Biochemist: The site on Pseudomonas stringent starvation protein A mixes exposed leucines, methionines and a proline with glutamates, arginines and a lysine. How does a minibinder cover the greasy parts while accommodating the charges?

The target sequence is: MSIVNTLTIFSDSTCYRSHIVRLVLAEKAIDARILDVAVPANARLMSQFGSTMQAPALAERDLALHEVDMVAEYLEERHPHPALLPTNTTPRANARMLARRIHRELYPLLDAAQAGSIEARKELASTLLELAPLFEQKQFFMSDTLSIADCTLAPLLWRVKSSGINLTKVRGLAGYCERMFSRPAFIASLTEQEQKLA

The starting binder is: GLSKEEALAAYREFAAQKDLSFFAELGLEEILQALFEADPDGKLDKAAIQELKERAKAYADALDDDDDDDDSSPFAKDIAEFYKYLKEQ

Structure prediction before any mutation:
């Protein structure tokens, strides 16, 4: 059955991992079918590729992937332009390392802060202050060109207000948020539910 | 004042002693680099070191949602300690 001949992304409408993938799609102008997994038929379709499949997930012909970083890497390889990774090996590795650090170190703090941890909220706020100088001289995360690190960071920054963190007076980060959130691709990546987080 | 090479060496020594987080190291290094780019002769004098102290205060004051029990931002404290370390060099 070729029910997934079209590039299909299974997405959760409020999940930051799904948001990262939707942002990658939008920044690359990839025309994909995005299926909300809150709809039971879509969740059943996703599960046909394996019981461990979770949003964000990708299906195209015989291929099925999940894990946000694997899906994003596939999209970069499949649709190399516009690029979200530098060509040169060192800056390419650095961009990947930054994205990995955000996934491992910041998003767990966001999750815990949203669950009510005061300690996690304080640590998240402190770490965002540590990042702020990096955005005073560069348009993007340690670069003048957009990369996967920005696609990973921006959905987090969009969500911190709901955890009681206000970045409007944070030098460097305030301007970065304005640049990222005003991008047509970022706006296109938001679900209705995510738009309410503004 | 300190040359760029001397300031970076001082930073490396400070970072090793302080056990800074990954992002704190990046952020503090970026502040230091910006101070050199702002100084045409490429040296950190007393005025540049004072600017580092004022940046630390700015970061300490930046969050509107000040917590009830916070006495200072850990990052602002790291910057303030580095400023003191540089004065001793």
């Amino acid at each position: 059955m070729s029910i997934v001949n079209t590039l299909t992304i299974f997405s959760d409408s409020t999940c930051y991992r799904s948001h990262i993938v939707r942002l990658v799609l939008a920044e690359k102008a990839i025309d994909a079918r995005i299926l909300d997994v809150a709809v039971p038929a879509n969740a059943r379709l996703m599960s046909q590729f394996g019981s461990t499949m979770q949003a964000p997930a990708l299906a195209e012909r015989d291929l099925a992937l999940h894990e946000v970083d694997m899906v994003a890497e596939y999209l970069e390889e499949r649709h190399p332009h516009p690029a979200l990774l530098p060509t040169n090996t060192t800056p390419r590795a650095n961009a990947r390392m930054l994205a990995r650090r955000i996934h491992r170190e910041l998003y767990p703090l966001l999750d815990a802060a949203q669950a009510g941890s005061i300690e996690a909220r304080k640590e998240l706020a402190s770490t965002l202050l540590e990042l702020a100088p990096l955005f005073e001289q560069k348009q993007f995360f340690m670069s003048d060109t957009l990369s996967i690190a920005d696609c990973t960071l921006a959905p987090l920054l969009w969500r911190v207000k709901s955890s009681g963190i206000n970045l409007t007076k944070v030098r460097g980060l305030a301007g970065y948020c304005e640049r990222m959130f005003s991008r047509p691709a970022f706006i296109a990546s938001l679900t209705e539910q995510e738009q309410k987080l503004a | 004042g300190l040359s760029k090479e001397e300031a970076l060496a001082a930073y490396r020594e400070f970072a090793a002693q302080k056990d800074l987080s990954f992002f704190a190291e990046l952020g503090l290094e970026e502040i230091l680099q910006a101070l050199f780019e702002a100084d045409p002769d490429g040296k950190l004098d007393k005025a540049a070191i004072q600017e580092l102290k004022e940046r630390a205060k700015a970061y300490a004051d930046a969050l509107d949602d000040d917590d009830d029990d916070d006495d200072s931002s850990p990052f602002a404290k790291d910057i303030a300690e580095f400023y003191k370390y540089l004065k001793e060099q």

Structural biologist: The structures and binding changes here are all computed predictions, not measurements. At the start, binder Phe22 and Phe23 lie around target Arg101, while binder Tyr59, Leu63 and Phe75 gather around target Leu129. Binder Ser21 and the Ala24 backbone hydrogen-bond to target Glu130.

Biochemist: With Ala62 to Val and Phe75 to Arg, does the binder become less sticky?

Structural biologist: Yes, less sticky, by prediction. Binder Arg75 forms salt bridges with target Glu123 and Glu130 but gives up the ring's contacts with target Leu129 and Pro133. Binder Val62 reaches target Asn166, and the pose shifts. The new polar contacts may not repay the lost nonpolar ones. The starting design remains our baseline.

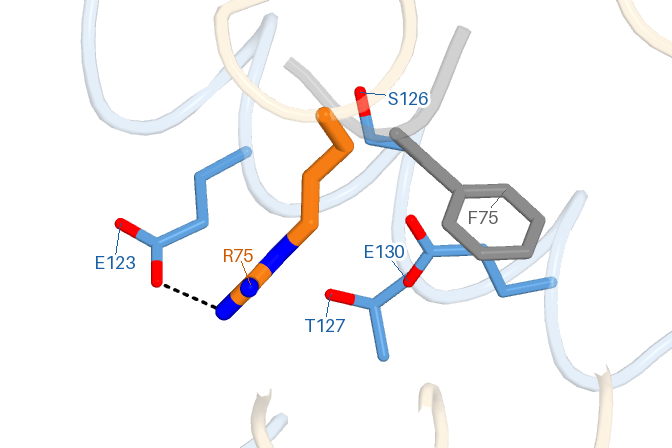
Phe75 to Arg near target Glu123 and Glu130, with the old binder overlaid on the new pose, the old side chain gray, the new orange and target residues blue. Throughout, dashed lines are the polar contacts of just the one model drawn; the discussion ignores those that don't recur across predictions.

Biochemist: Do Ala24 to Phe and Glu30 to Arg weaken the interaction?

Structural biologist: Yes, the modelled interaction weakens greatly. In the binder's second helix, Arg30 adds a hydrogen bond to target Gln137, but position 24 loses its backbone hydrogen bond to target Glu130. The bulky ring may disturb that close approach, though either edit could be responsible.

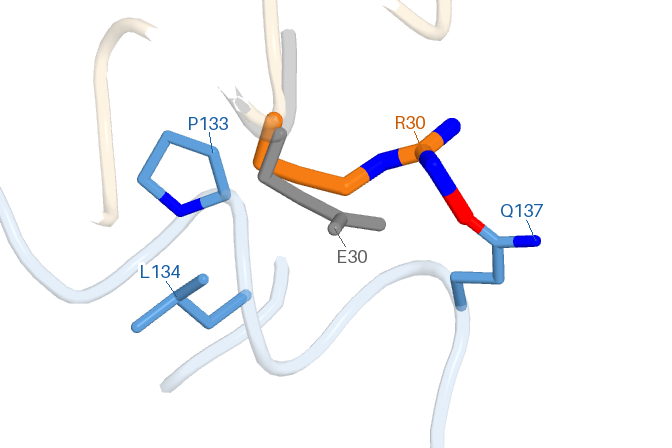
Glu30 to Arg beside target Pro133, Leu134 and Gln137.

Biochemist: How would binding shift with Glu30 to Gln and Asp64 to Thr?

Structural biologist: It is predicted to strengthen, so this becomes the baseline. Binder Gln30 still rests against target Pro133 and Leu134, and loop position 64 has no steady partner before or after. Binder Glu37 gains a hydrogen bond to target Gln137. Removing a charge beside nonpolar residues plausibly helps.

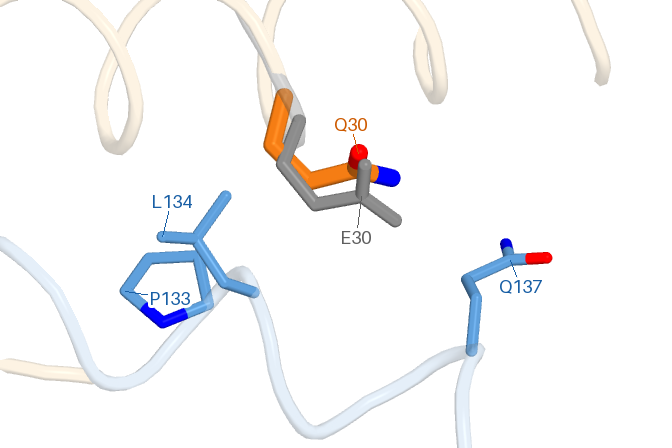
Glu30 to Gln beside target Pro133, Leu134 and Gln137.

Biochemist: Are Leu63 to Phe and Ser73 to Asp bad news for binding?

Structural biologist: No, the prediction is good news, and both join the baseline. Binder Phe63 meets target Ala125, Leu129 and Val170, as leucine does, and a broad ring may cover that hydrophobic patch better. Binder Asp73 has no steady contact, but Asp65 in the same loop gains a salt bridge to target Lys169.

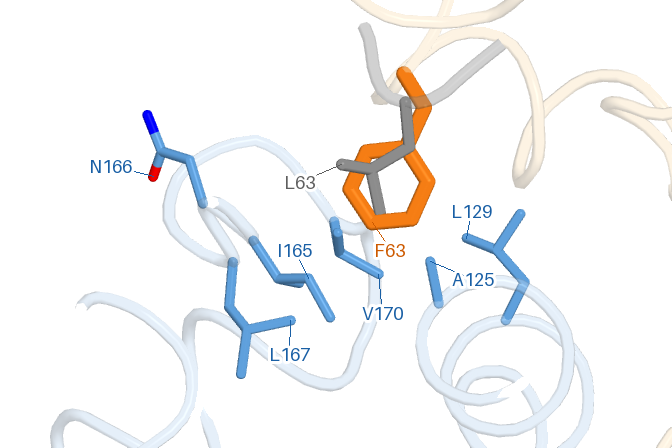
Leu63 to Phe among target Ala125, Leu129 and Val170.

Biochemist: Do Ile31 to Val and Lys87 to Arg make this a weaker binder?

Structural biologist: Yes, a far weaker one in the model. Binder Val31 still touches target Pro133, and binder position 87 stays out of contact. The bridge to target Lys169 disappears, but the contacts do not readily explain so large a drop.

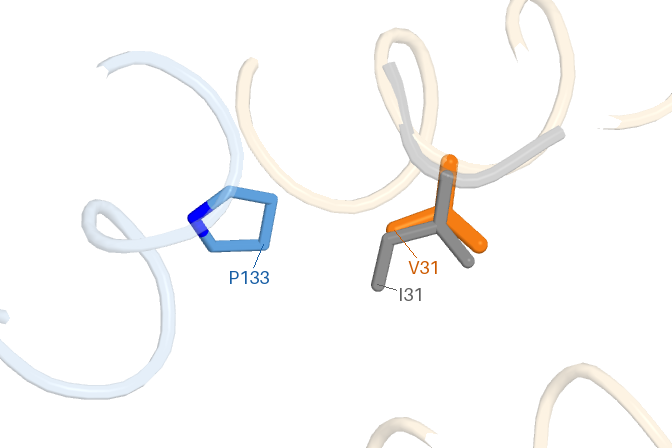
Ile31 to Val beside target Pro133.

Biochemist: Is the variant with Leu52 to Phe and Phe63 to Leu less sticky?

Structural biologist: Yes, it is expected to be less sticky. Binder position 52 has no steady target contact either way, and Leu63 keeps the ring's partners. This fits a preference for phenylalanine at 63 without isolating it.

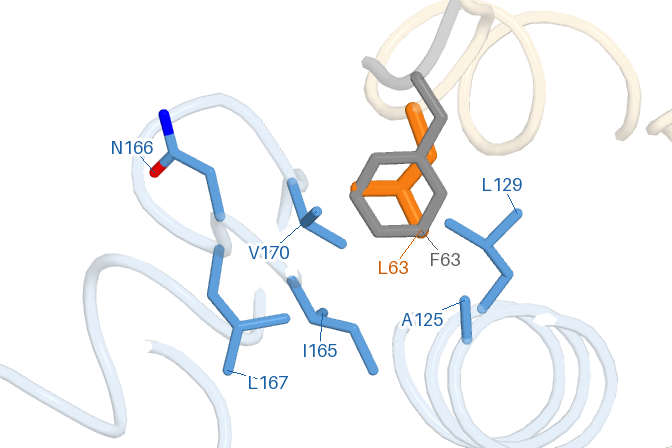
Phe63 to Leu among target Ala125, Leu129 and Val170.

Biochemist: Does Phe63 to Leu with Phe75 to Tyr weaken the interaction?

Structural biologist: Yes, the predicted interaction weakens sharply. Binder Leu63 again holds the same patch. Binder Tyr75 hydrogen-bonds to the backbone of target Leu129 and Glu130 but loses target Pro133, suggesting that a hydroxyl pulls the ring from a better position.

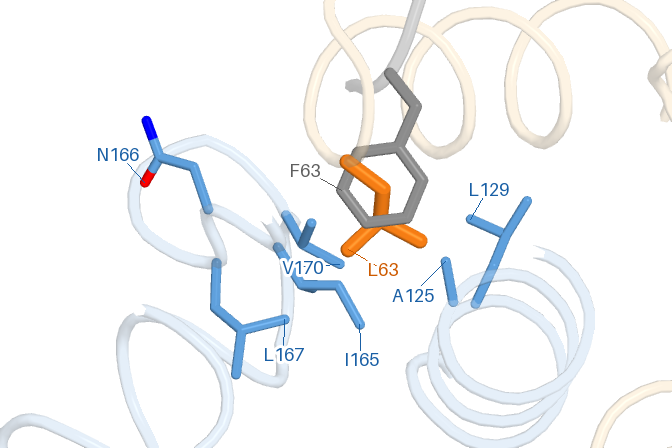
Phe63 to Leu near target Leu129, Leu167 and Val170.

Biochemist: How would binding respond to Ala62 to Arg and Pro74 to Ser?

Structural biologist: The model has it weakening considerably. Binder Ala62 nestles against target Lys169 and Val170, whereas arginine only grazes the lysine, perhaps repelled by its charge. Binder Pro74 lies against target Leu129 and Glu130, whereas serine merely brushes target Ser126 and Glu130.

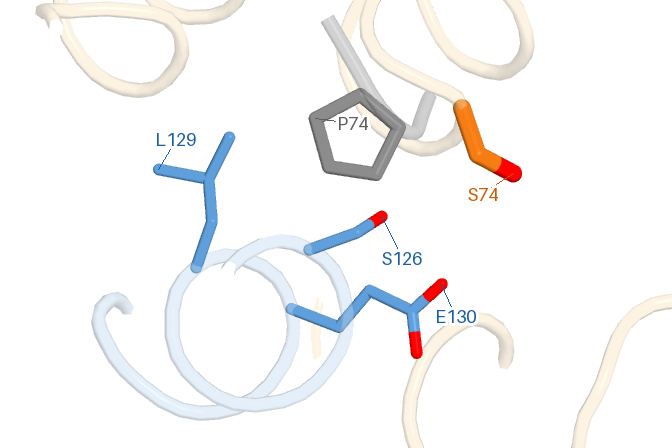
Pro74 to Ser near target Ser126, Leu129 and Glu130.

Biochemist: Do Phe23 to Ala and Phe75 to Met spell bad news?

Structural biologist: Yes, very bad news for predicted binding. Binder Phe23 spans target Arg101, Glu105, Leu106, Thr127 and Leu131, while alanine reaches only Glu130 and Leu131. Binder Met75 finds no steady partner, and the pose moves. Losing both rings probably leaves too little surface buried.

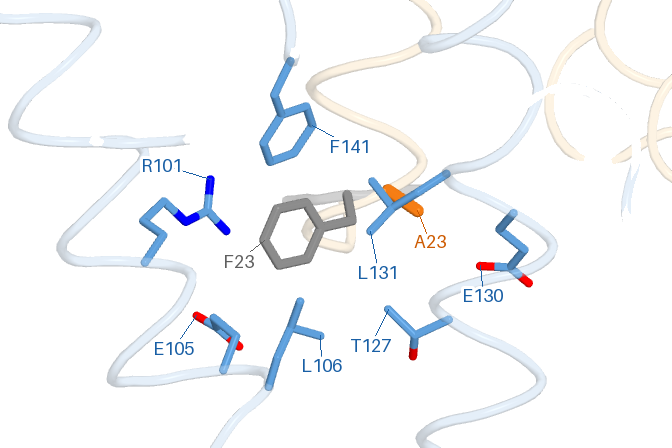
Phe23 to Ala near target Arg101, Glu130 and Leu131, with the old binder overlaid on the new pose.

Biochemist: Would Phe23 to Tyr and Asp65 to Asn give a weaker binder?

Structural biologist: Yes, weaker as computed. Binder Tyr23 hydrogen-bonds to target Glu105 but loses target Leu106, and the binder's neutral Asn65 gives up the salt bridge to target Lys169. Burying a hydroxyl, losing the charge pair, or both could account for it.

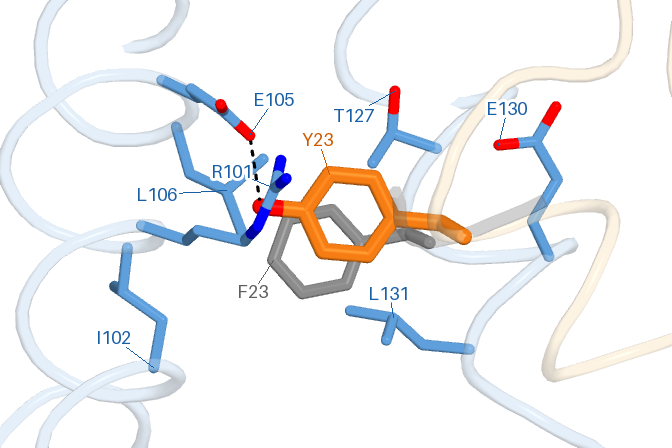
Phe23 to Tyr among target Arg101, Glu105, Leu106 and Leu131.

Biochemist: With Gly27 to Phe and Phe63 to Leu, does stickiness fall?

Structural biologist: Yes, predicted stickiness falls steeply, and the model cannot place the binder reliably. In the baseline, binder Gly27 skims target Glu130, Pro133 and Leu134, so there may be no room for a ring.

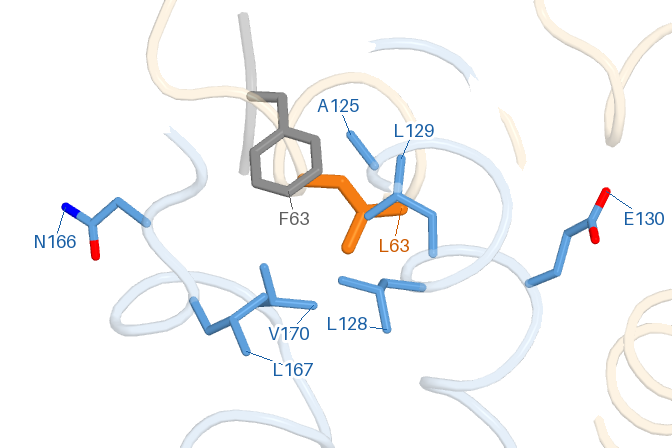
Phe63 to Leu near target Ala125, Leu129 and Val170, with the variant overlaid on the baseline pose.

Biochemist: Do Leu26 to Asn and Pro74 to Gln loosen the interaction?

Structural biologist: Yes, severely in the prediction, leaving no trustworthy arrangement to inspect. Binder Leu26 ordinarily meets target Leu134 and Met142, greasy partners that would poorly suit an amide. Replacing the proline may also cost its contact with target Leu129.

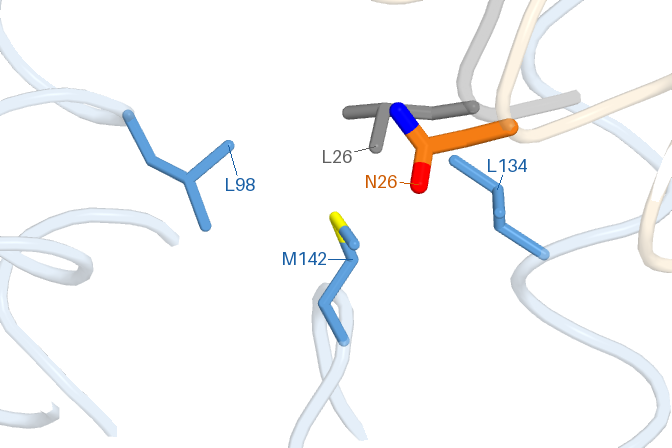
Leu26 to Asn near target Leu98, Leu134 and Met142.

Biochemist: How would binding change with Phe23 to Ile and Asp66 to Ile?

Structural biologist: It is expected to weaken greatly, with the binder's placement uncertain. Binder Asp66 has no steady contact to lose, so I suspect that branched isoleucine cannot match the flat ring's reach between target Arg101 and Leu131.

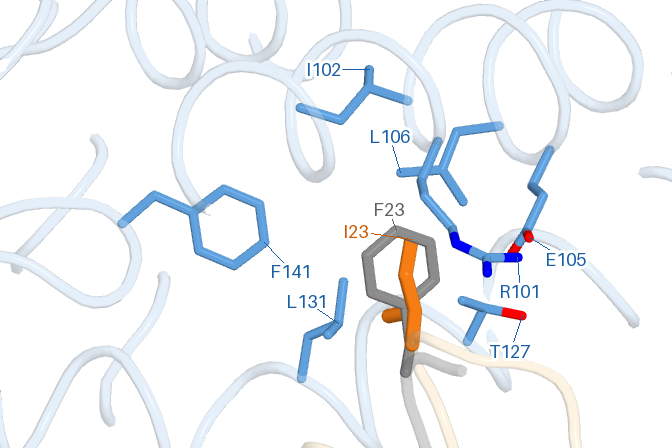
Phe23 to Ile near target Arg101, Leu106 and Leu131.

Biochemist: Is the variant with Phe23 to Leu and Ala62 to Leu bad news?

Structural biologist: Yes, very bad for modelled binding, again without a dependable structure. Hydrophobicity alone seems insufficient at binder position 23, although the larger residue at 62 might also crowd target Lys169 and Val170.

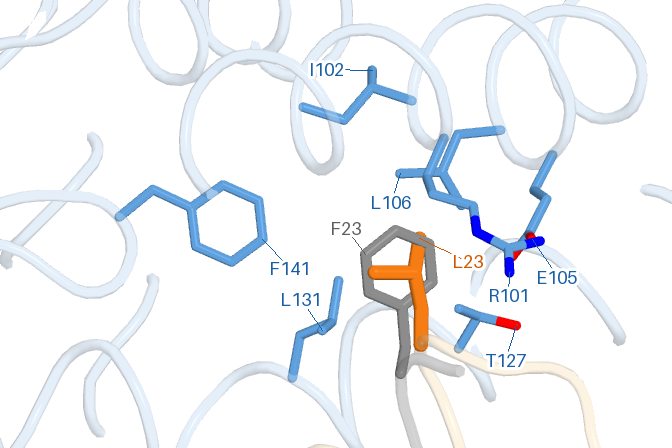
Phe23 to Leu near target Arg101, Thr127 and Leu131.

Biochemist: Do Asp66 to Val and Asp67 to Tyr make a weaker binder?

Structural biologist: Not weaker; predicted to be stronger, in fact, and both edits are kept. Neither aspartate has a steady target contact. Now binder Val66 lies against target Arg121 and Lys122, while binder Tyr67 touches that lysine and hydrogen-bonds to its backbone. The acidic loop apparently gains a foothold, perhaps along the hydrocarbon stems of those basic side chains.

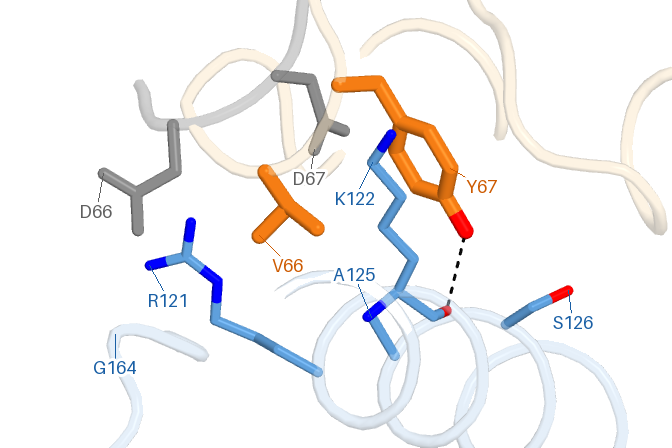
Asp66 to Val and Asp67 to Tyr near target Arg121 and Lys122, with the old binder overlaid on the new pose.

Biochemist: Which design comes out best overall?

Structural biologist: That variant, with predicted binding far better than the start. It carries Glu30 to Gln, Leu63 to Phe, Asp64 to Thr, Asp66 to Val, Asp67 to Tyr and Ser73 to Asp.

Its sequence is: GLSKEEALAAYREFAAQKDLSFFAELGLEQILQALFEADPDGKLDKAAIQELKERAKAYADAFTDVYDDDDSDPFAKDIAEFYKYLKEQ

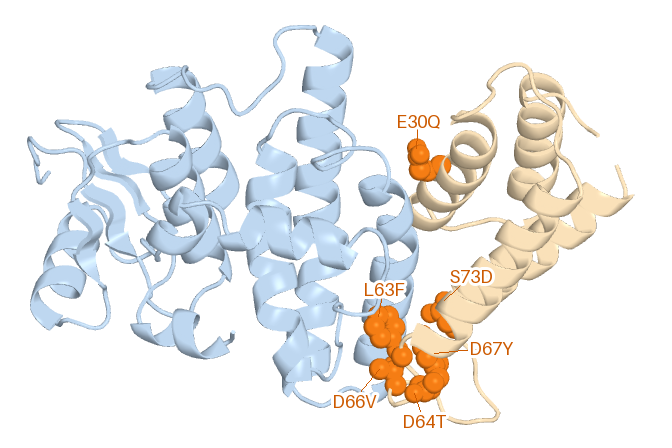
The final complex, with the target pale blue, the binder pale orange and side chains that differ from the start as orange spheres.

Biochemist: So what does this target want from a binder?

Structural biologist: The edits come in pairs, so individual preferences are inferences. The predictions favor phenylalanine at binder position 23 against target Arg101 and Leu131, at 63 against target Ala125, Leu129 and Val170, and at 75 against target Leu129 and Glu130. They favor keeping the binder's nonpolar Leu26, Ile31 and Pro74, small residues at 24, 27 and 62, and neutral glutamine at 30.

Around that core, they favor hydrogen bonds to target Glu130, and valine and tyrosine at binder positions 66 and 67 beside target Lys122. They disfavor replacing those phenylalanines, adding bulk where the binder sits close, and trading nonpolar contact for a new hydrogen bond or salt bridge.